User: Which surface does this 87-residue minibinder cover? The target is a polymerase beta nucleotidyltransferase domain-containing protein from a Candidatus Aminicenantes bacterium, possibly just one domain of it.

Target: MKALQEAKKLSIVLAKEFPYERAYLFGSVLKKGRFTRHSDIDIVIKDLDETLFLKAYAFLLGKSNFPVDLKPWELLDEHARKKVEGEGVVLDGEG

Starting binder: NSLLAAARAAGRMSPELQAELYRMLALLLRRKFPGWSEEIVRRNAREAVSSNDDLEALFRLVDTLAEQVFGDSREFRRIMEEALARQ

Predicted structure:
């Protein structure tokens, strides 16, 4: 609940600073139940310049109140990509 | 006085701290994302260290990746502090 709103706010500032096609919110933050005990905000980012990945990750960690797990979509296998596309929430960075 | 303490007091990183952060980030990326080429790993780590104005975010990044890769971010923090103290 709060983590979902946090992820949406993070996506807005991320989109202003870094070019990428799409980001997905994924994982336990989308599940029913409590988001407790430093649960991660799981983000999959598509088409970010590979050399900017750590810079973008540090940027998110500097602004997030929750732990963040950032993954490049390009390094996911086919099963994980389908799962993210089917179950994930698109973070379009516009609000 | 460690290199970390000096960096916080001066508001910037020493070349020695930059080199150590670079090495640690590159190591962590190789472990976490073995699908990336060495060139991408090196450029990634260099870009993060050379252009980051937020030293605390960089340390949080190292701790986060170390926890994901090794399950204990304190080990990397201790190694970093020991390496800095030995310089």
């Amino acid at each position: 609940m709060k983590a979902l709103q946090e992820a949406k706010k993070l996506s807005i500032v991320l989109a202003k600073e870094f070019p990428y096609e799409r980001a997905y919110l994924f994982g336990s933050v989308l599940k029913k139940g409590r988001f407790t005990r430093h649960s991660d905000i799981d983000i999959v980012i598509k088409d970010l310049d590979e050399t900017l990945f750590l810079k973008a990750y540090a940027f998110l960690l500097g602004k997030s109140n929750f732990p963040v797990d950032l993954k490049p979509w390009e390094l996911l296998d086919e099963h994980a990509r389908k799962k993210v596309e089917g179950e994930g929430v698109v973070l379009d960075g516009e609000g | 006085n460690s290199l970390l303490a000096a960096a916080r007091a001066a508001g910037r990183m020493s070349p020695e701290l930059q080199a150590e952060l670079y090495r640690m980030l590159a190591l962590l990326l190789r472990r976490k994302f073995p699908g990336w080429s060495e060139e991408i790993v090196r450029r990634n780590a260099r870009e993060a260290v050379s252009s980051n104005d937020d030293l605390e975010a960089l340390f949080r990044l190292v701790d986060t990746l170390a926890e994901q890769v090794f399950g204990d971010s304190r080990e990397f923090r201790r190694i970093m502090e020991e390496a800095l103290a030995r310089q």

Expert: It covers the target's helical stretch from Glu50 to Gly62, the strand around Asp69 to Pro72, and Leu75. The surface mixes hydrophobic side chains with charged ones, and the binder meets it with its second, third and fourth helices and a loop. All structures and binding effects here are computed from modelled interfaces, not measured.

User: With the starting design as the reference, what does proline in place of the binder's Glu47 do?

Expert: It scores far below the reference. Glu47, in the third helix, rests against target Leu52 and forms a salt bridge with target Lys55. Proline keeps neither contact, and binder Trp36 loses target Glu50 and Pro72. Proline lacks a backbone amide hydrogen, so it probably disturbs the helix.

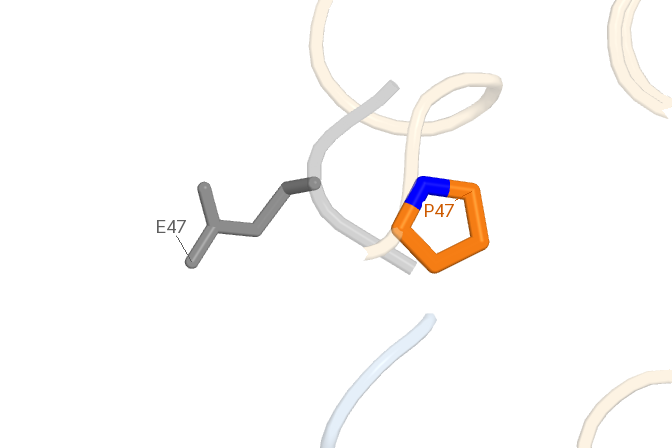
Proline in place of binder Glu47, with the old binder laid onto the new pose, the old side chain gray and the new orange; target residues, blue in close-ups, are too distant to be drawn. Dashes in these pictures mark polar contacts in a single prediction; the text goes by what most predictions agree on, which may be fewer bonds.

User: What about isoleucine in place of both Arg43 and Leu65?

Expert: The predicted effect is negative. Position 43 still touches target Thr51 and position 65 target Tyr57, but binder Trp36 again loses target Glu50 and Pro72. Branching near the backbone may suit these helices poorly, though neither substitution can be blamed alone.

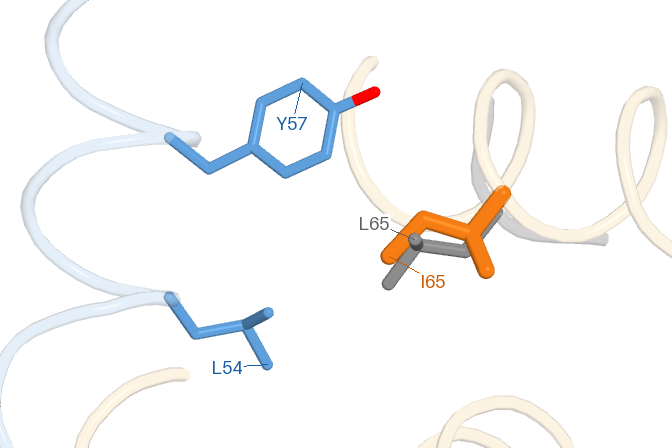
Isoleucine in place of binder Leu65, with target Leu54 and Tyr57.

User: And isoleucine in place of Trp36?

Expert: Predicted binding is essentially unchanged. This loop tryptophan hydrogen-bonds to target Glu50 and lies against target Phe53, Pro72 and Leu75, whereas isoleucine makes no lasting contact. Binder Leu29 picks up target Phe53, perhaps compensating, while binder Leu25 leaves target Leu54. Losing the tryptophan's contacts therefore seems insufficient to explain the earlier declines.

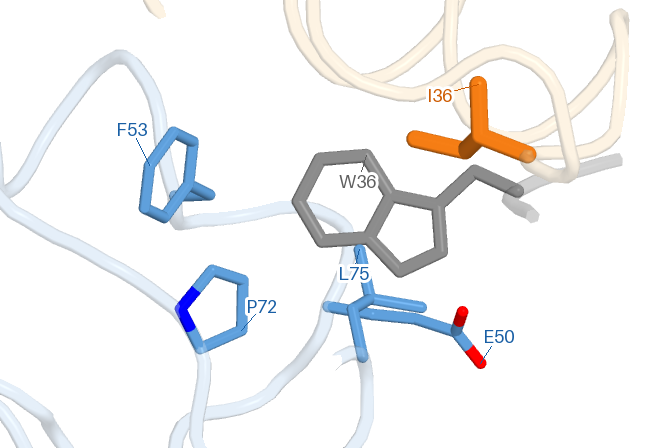
Isoleucine in place of binder Trp36, with target Glu50, Phe53, Pro72 and Leu75.

User: How does isoleucine in place of Leu25 fare with methionine in place of Arg60?

Expert: The pair is predicted to impair binding. In the second helix, isoleucine only grazes target Leu54, where leucine packed. In the fourth, methionine still touches target Leu61 but gives up arginine's hydrogen bonds to the backbone of target Leu61, Ser64 and Phe66. Binder Trp36 also loses contacts, and the cause cannot be separated out.

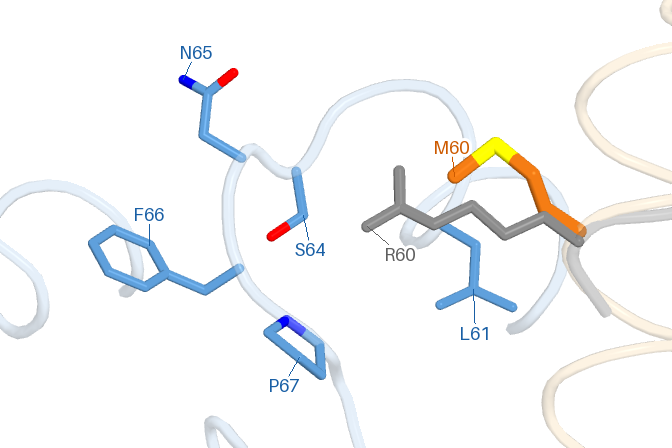
Methionine in place of binder Arg60, with target Leu61, Ser64, Asn65, Phe66 and Pro67.

User: What happens with arginine in place of Ser51?

Expert: It scores level with the reference. The loop serine only brushes target Lys55, and arginine finds no stable partner, suggesting a position at the edge of the interface.

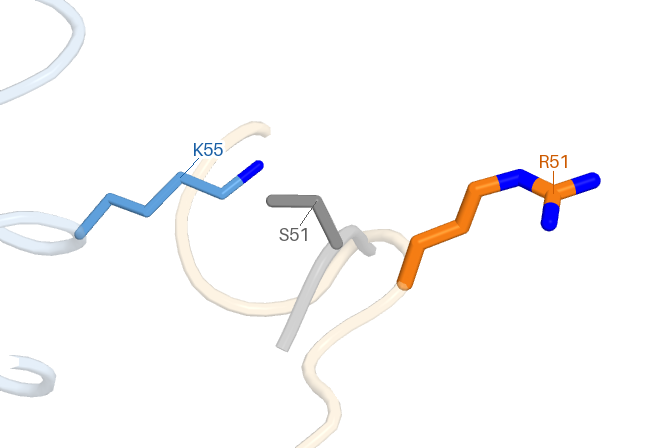
Arginine in place of binder Ser51, with target Lys55.

User: Suppose the binder has alanine in place of Phe33 and glutamate in place of Leu61?

Expert: That is a much poorer predicted binder, and its placement on the target is unreliable. In the reference, loop residue Phe33 covers target Phe53, Pro72 and Leu75. Binder Leu61, in the fourth helix, sits among the target's Leu54, Tyr57, Ala58 and its own Leu61. Shrinking one hydrophobic side chain and charging the other could each be costly.

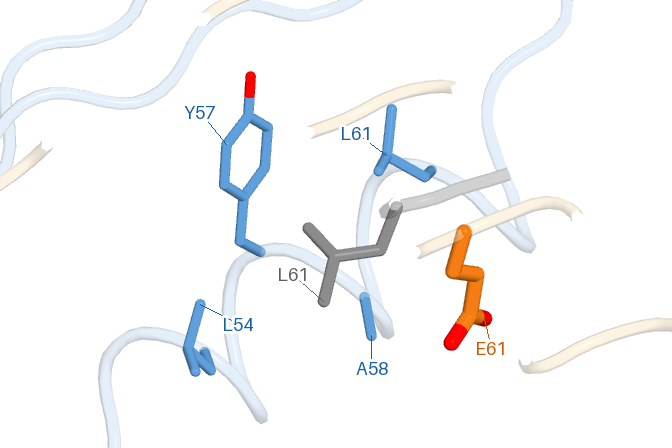
Glutamate in place of binder Leu61, with target Leu54, Tyr57, Ala58 and Leu61.

User: What about asparagine in place of Glu47 with glycine in place of Ser51?

Expert: The predicted effect is neutral. Asparagine stays against target Leu52 and trades the salt bridge with target Lys55 for a hydrogen bond to the backbone of target Thr51. Glycine, like serine, hardly reaches that lysine. Binder Lys32 also loses its salt bridge to target Asp69, so neither charge pair appears essential.

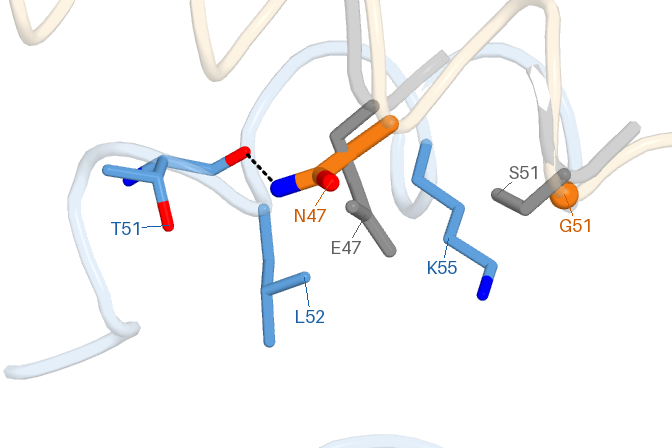
Asparagine in place of binder Glu47 and glycine in place of Ser51, with target Thr51, Leu52 and Lys55.

User: And arginine in place of Leu25 with tryptophan in place of Ile40?

Expert: Together they are predicted to destabilize the complex severely. Arginine scarcely contacts target Leu54. Tryptophan, in the third helix, keeps isoleucine's contact with target Glu50, adds a hydrogen bond to its backbone and reaches target Phe53. However, binder Asn44 loses its backbone bonds to those same residues. Crowding by the ring, or a charge near a hydrophobic patch, may be responsible.

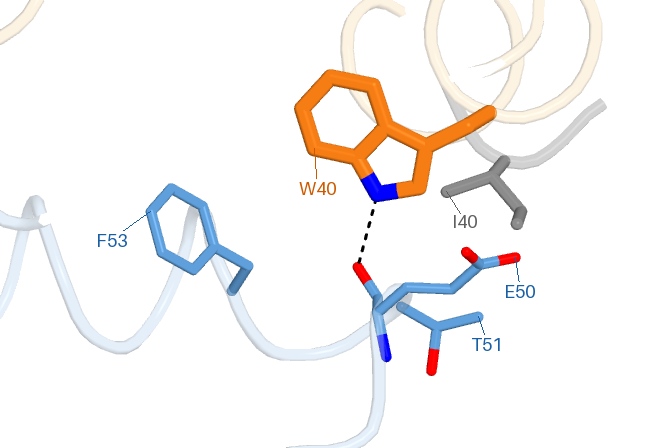
Tryptophan in place of binder Ile40, with target Glu50, Thr51 and Phe53.

User: What does tryptophan in place of Asn44 do alongside glutamine in place of Glu47?

Expert: This variant scores below the reference. Asn44, in the third helix, hydrogen-bonds to the backbone of target Glu50, Phe53 and Leu54. Tryptophan drops these bonds and lies against target Glu50, Phe53, Pro72 and Leu75, while glutamine contacts target Thr51 instead of Leu52 and Lys55. Binder Arg43 gains a salt bridge to target Glu50, but binder Phe33 leaves target Leu75. The pair seems to shift the binder into a less favorable fit.

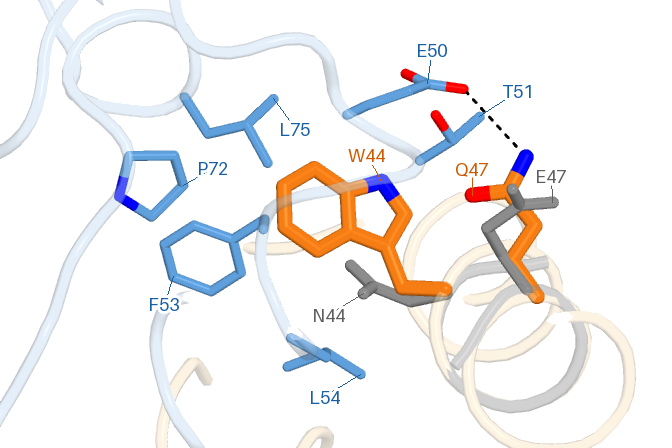
Tryptophan in place of binder Asn44 and glutamine in place of Glu47, with the old binder laid onto the new pose and target Glu50, Thr51, Phe53, Leu54, Pro72 and Leu75.

User: How about phenylalanine in place of Leu25 and glutamate in place of Ser51?

Expert: The design scores about the same. Phenylalanine preserves the hydrophobic contact with target Leu54, and glutamate forms no lasting pair with target Lys55.

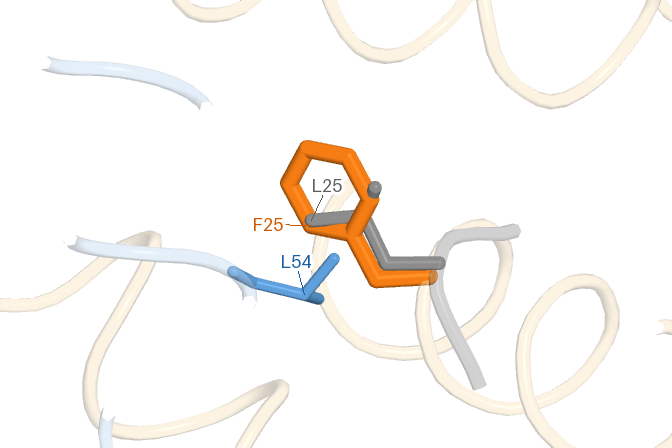
Phenylalanine in place of binder Leu25, with target Leu54.

User: What about aspartate in place of the binder's Leu61?

Expert: The predicted effect is strongly negative, with no trustworthy binding arrangement. Leucine's contacts with target Leu54, Tyr57, Ala58 and Leu61 are largely hydrophobic. A short, charged side chain would probably fill that space poorly and be costly to remove from water.

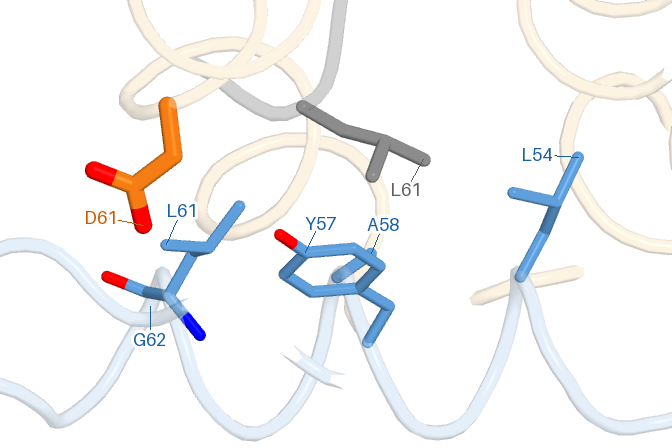
Aspartate in place of binder Leu61, with the variant laid onto the earlier design's pose and target Leu54, Tyr57, Ala58, Leu61 and Gly62.

User: And leucine in place of Asn44?

Expert: It makes little predicted difference. Leucine cannot form asparagine's hydrogen bonds to the target backbone, but it is similar in size and still nestles against target Thr51 and Leu54. Fit may matter more here than those bonds.

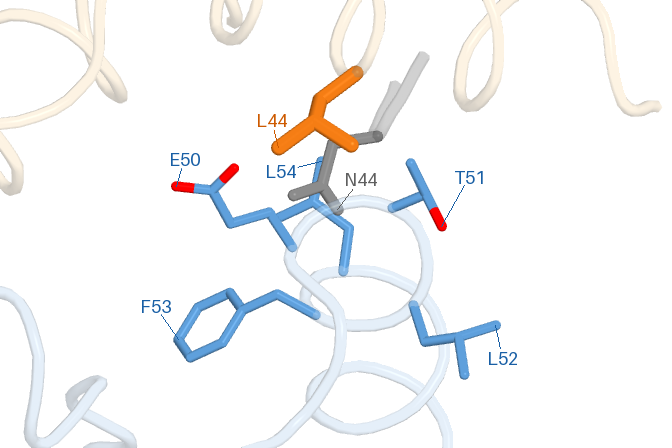
Leucine in place of binder Asn44, with target Glu50, Thr51, Leu52, Phe53 and Leu54.

User: What comes of arginine in place of Lys32 with glycine in place of Ser51?

Expert: This step is predicted to improve binding, and both substitutions enter the reference. Arginine, in the second helix, keeps the salt bridge to target Asp69, although it approaches the positive target Lys71. Glycine remains marginal to target Lys55, and binder Leu25 and Leu65 lose their contacts. Arginine's broad charged group might pair better, or glycine might relax the loop, but the contacts do not explain the gain and neither substitution is isolated.

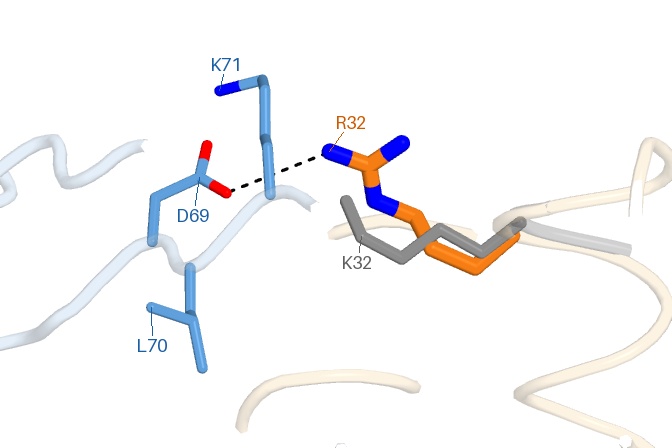
Arginine in place of binder Lys32, with target Asp69, Leu70 and Lys71.

User: From there, what about lysine in place of Glu47 and phenylalanine in place of the binder's Leu61?

Expert: The variant scores far below the new reference, and no dependable pose emerges. Glu47 in this reference touches only target Leu52, but lysine could bring a positive charge near target Lys55. Phenylalanine may be too bulky for leucine's place among target Leu54, Tyr57, Ala58 and Leu61. Either could contribute.

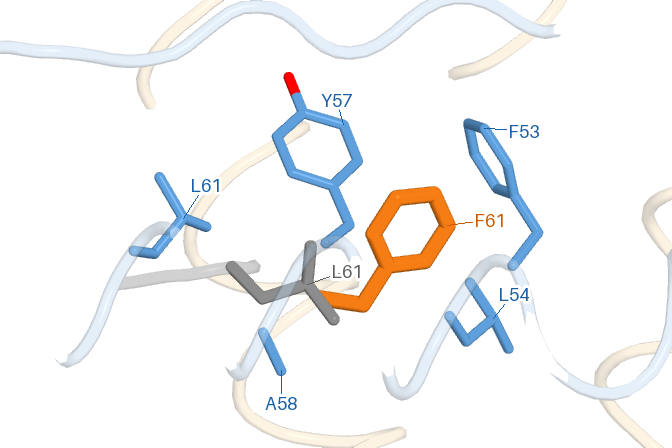
Phenylalanine in place of binder Leu61, with target Phe53, Leu54, Tyr57, Ala58 and Leu61.

User: What does leucine in place of Arg60 do?

Expert: It gives a better predicted binder and is carried into the reference. Arginine's hydrogen bonds to the backbone of target Leu61 and Ser64 disappear, while packing against target Leu61 remains. A compact hydrophobic neighbor may suit that leucine better than a flexible, charged one. Methionine lost such bonds too, so the earlier decline may reflect its different shape or the accompanying isoleucine at binder position 25.

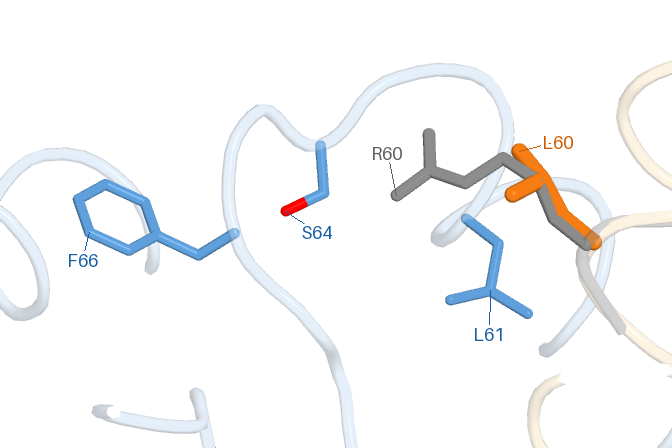
Leucine in place of binder Arg60, with target Leu61, Ser64 and Phe66.

User: And tyrosine in place of the binder's Leu61?

Expert: Tyrosine is predicted to impair binding greatly, leaving the pose uncertain. Since aspartate alone also does badly, the hollow formed by target Leu54, Tyr57, Ala58 and Leu61 seems to select for both size and hydrophobicity.

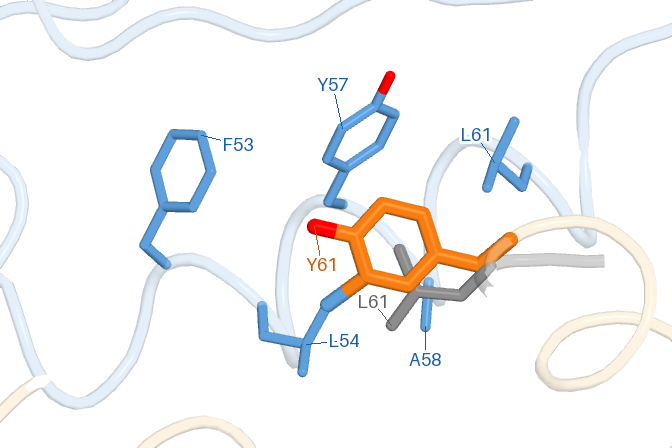
Tyrosine in place of binder Leu61, with target Phe53, Leu54, Tyr57, Ala58 and Leu61.

User: How does phenylalanine in place of Ala48 fare?

Expert: It scores far below the reference. Alanine, in the third helix, touches target Leu54, and the ring extends that contact to target Lys55 and Ala58. However, binder Leu29 and Asn44 lose interactions with target Phe53, and binder Trp36 leaves target Glu50. The added bulk probably wedges a close-fitting region apart.

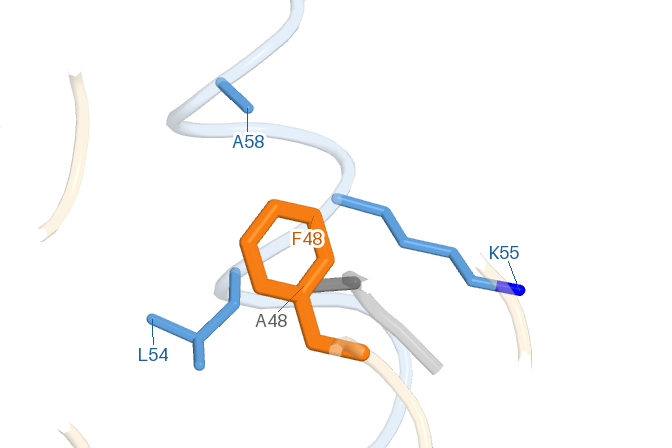
Phenylalanine in place of binder Ala48, with target Leu54, Lys55 and Ala58.

User: What about glutamine in place of Gly35?

Expert: Predicted binding holds steady, and the reference keeps glycine. Glutamine reaches from the loop to rest on target Leu75, which glycine only skims, but this peripheral contact apparently adds little.

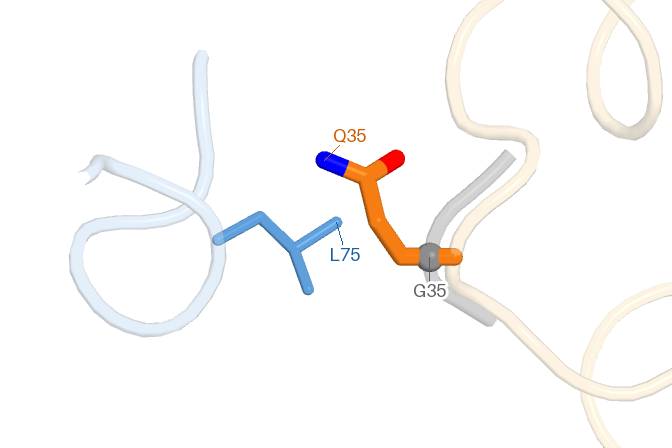
Glutamine in place of binder Gly35, with target Leu75.

User: And serine in place of Phe33 with glutamine in place of the binder's Leu61?

Expert: The pair is predicted to destabilize the complex. Serine gives up target Phe53 and Pro72 and hardly meets target Leu75. Glutamine stays against target Leu54, Ala58 and Leu61 and hydrogen-bonds to the Leu54 backbone, but loses target Tyr57. Both remove hydrophobic surface, a likely cost that cannot be divided between them.

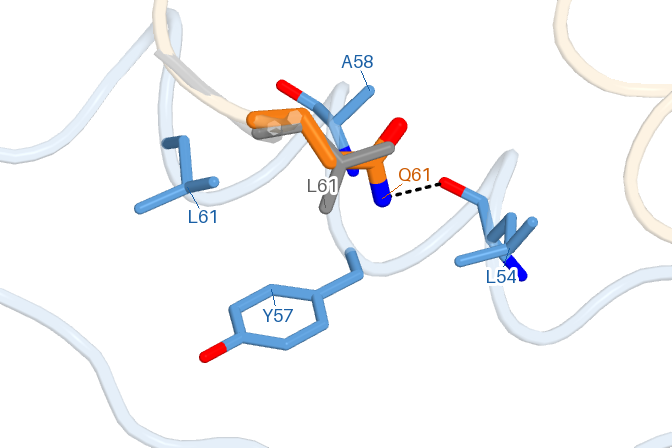
Glutamine in place of binder Leu61, with target Leu54, Tyr57, Ala58 and Leu61.

User: Which design is best overall?

Expert: The one with arginine in place of Lys32, glycine in place of Ser51 and leucine in place of Arg60. It is a better predicted binder than the start, with a confidently modelled interface.

Its sequence: NSLLAAARAAGRMSPELQAELYRMLALLLRRRFPGWSEEIVRRNAREAVSGNDDLEALFLLVDTLAEQVFGDSREFRRIMEEALARQ

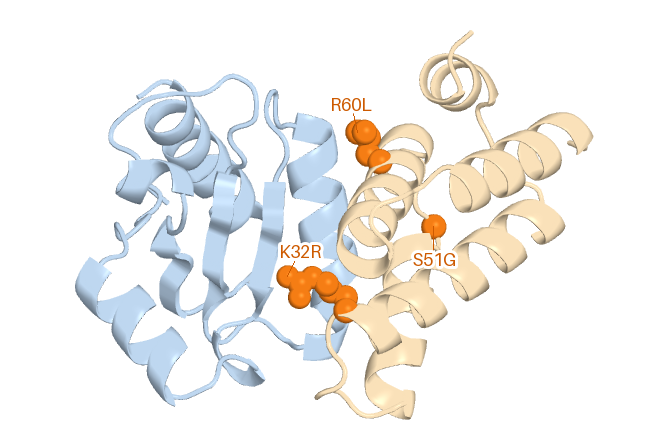
The whole final complex, with the target pale blue, the binder pale orange and side chains that differ from the start as orange spheres.

User: What does this target want from a binder?

Expert: The predictions favor close hydrophobic packing on target Leu54, Tyr57, Ala58 and Leu61. On the binder, that means leucine at 61, where every variant tried scores lower, leucine at 60 and a small residue at 48. Binder Leu29 and Phe33 cover target Phe53 and are reasonable to keep, though Leu29 is untested and Phe33 changes only alongside position 61.

Binder position 44 accepts the medium-sized asparagine or leucine. Arginine at 32, facing target Asp69, is favored together with glycine at 51, while 35, 36 and 51 tolerate change. The predictions argue against charge or aromatic bulk at 61, a large ring at 48 and proline at 47, and less certainly against tryptophan at 40 or 44. Extra contacts are not expected to help if they displace the surrounding fit.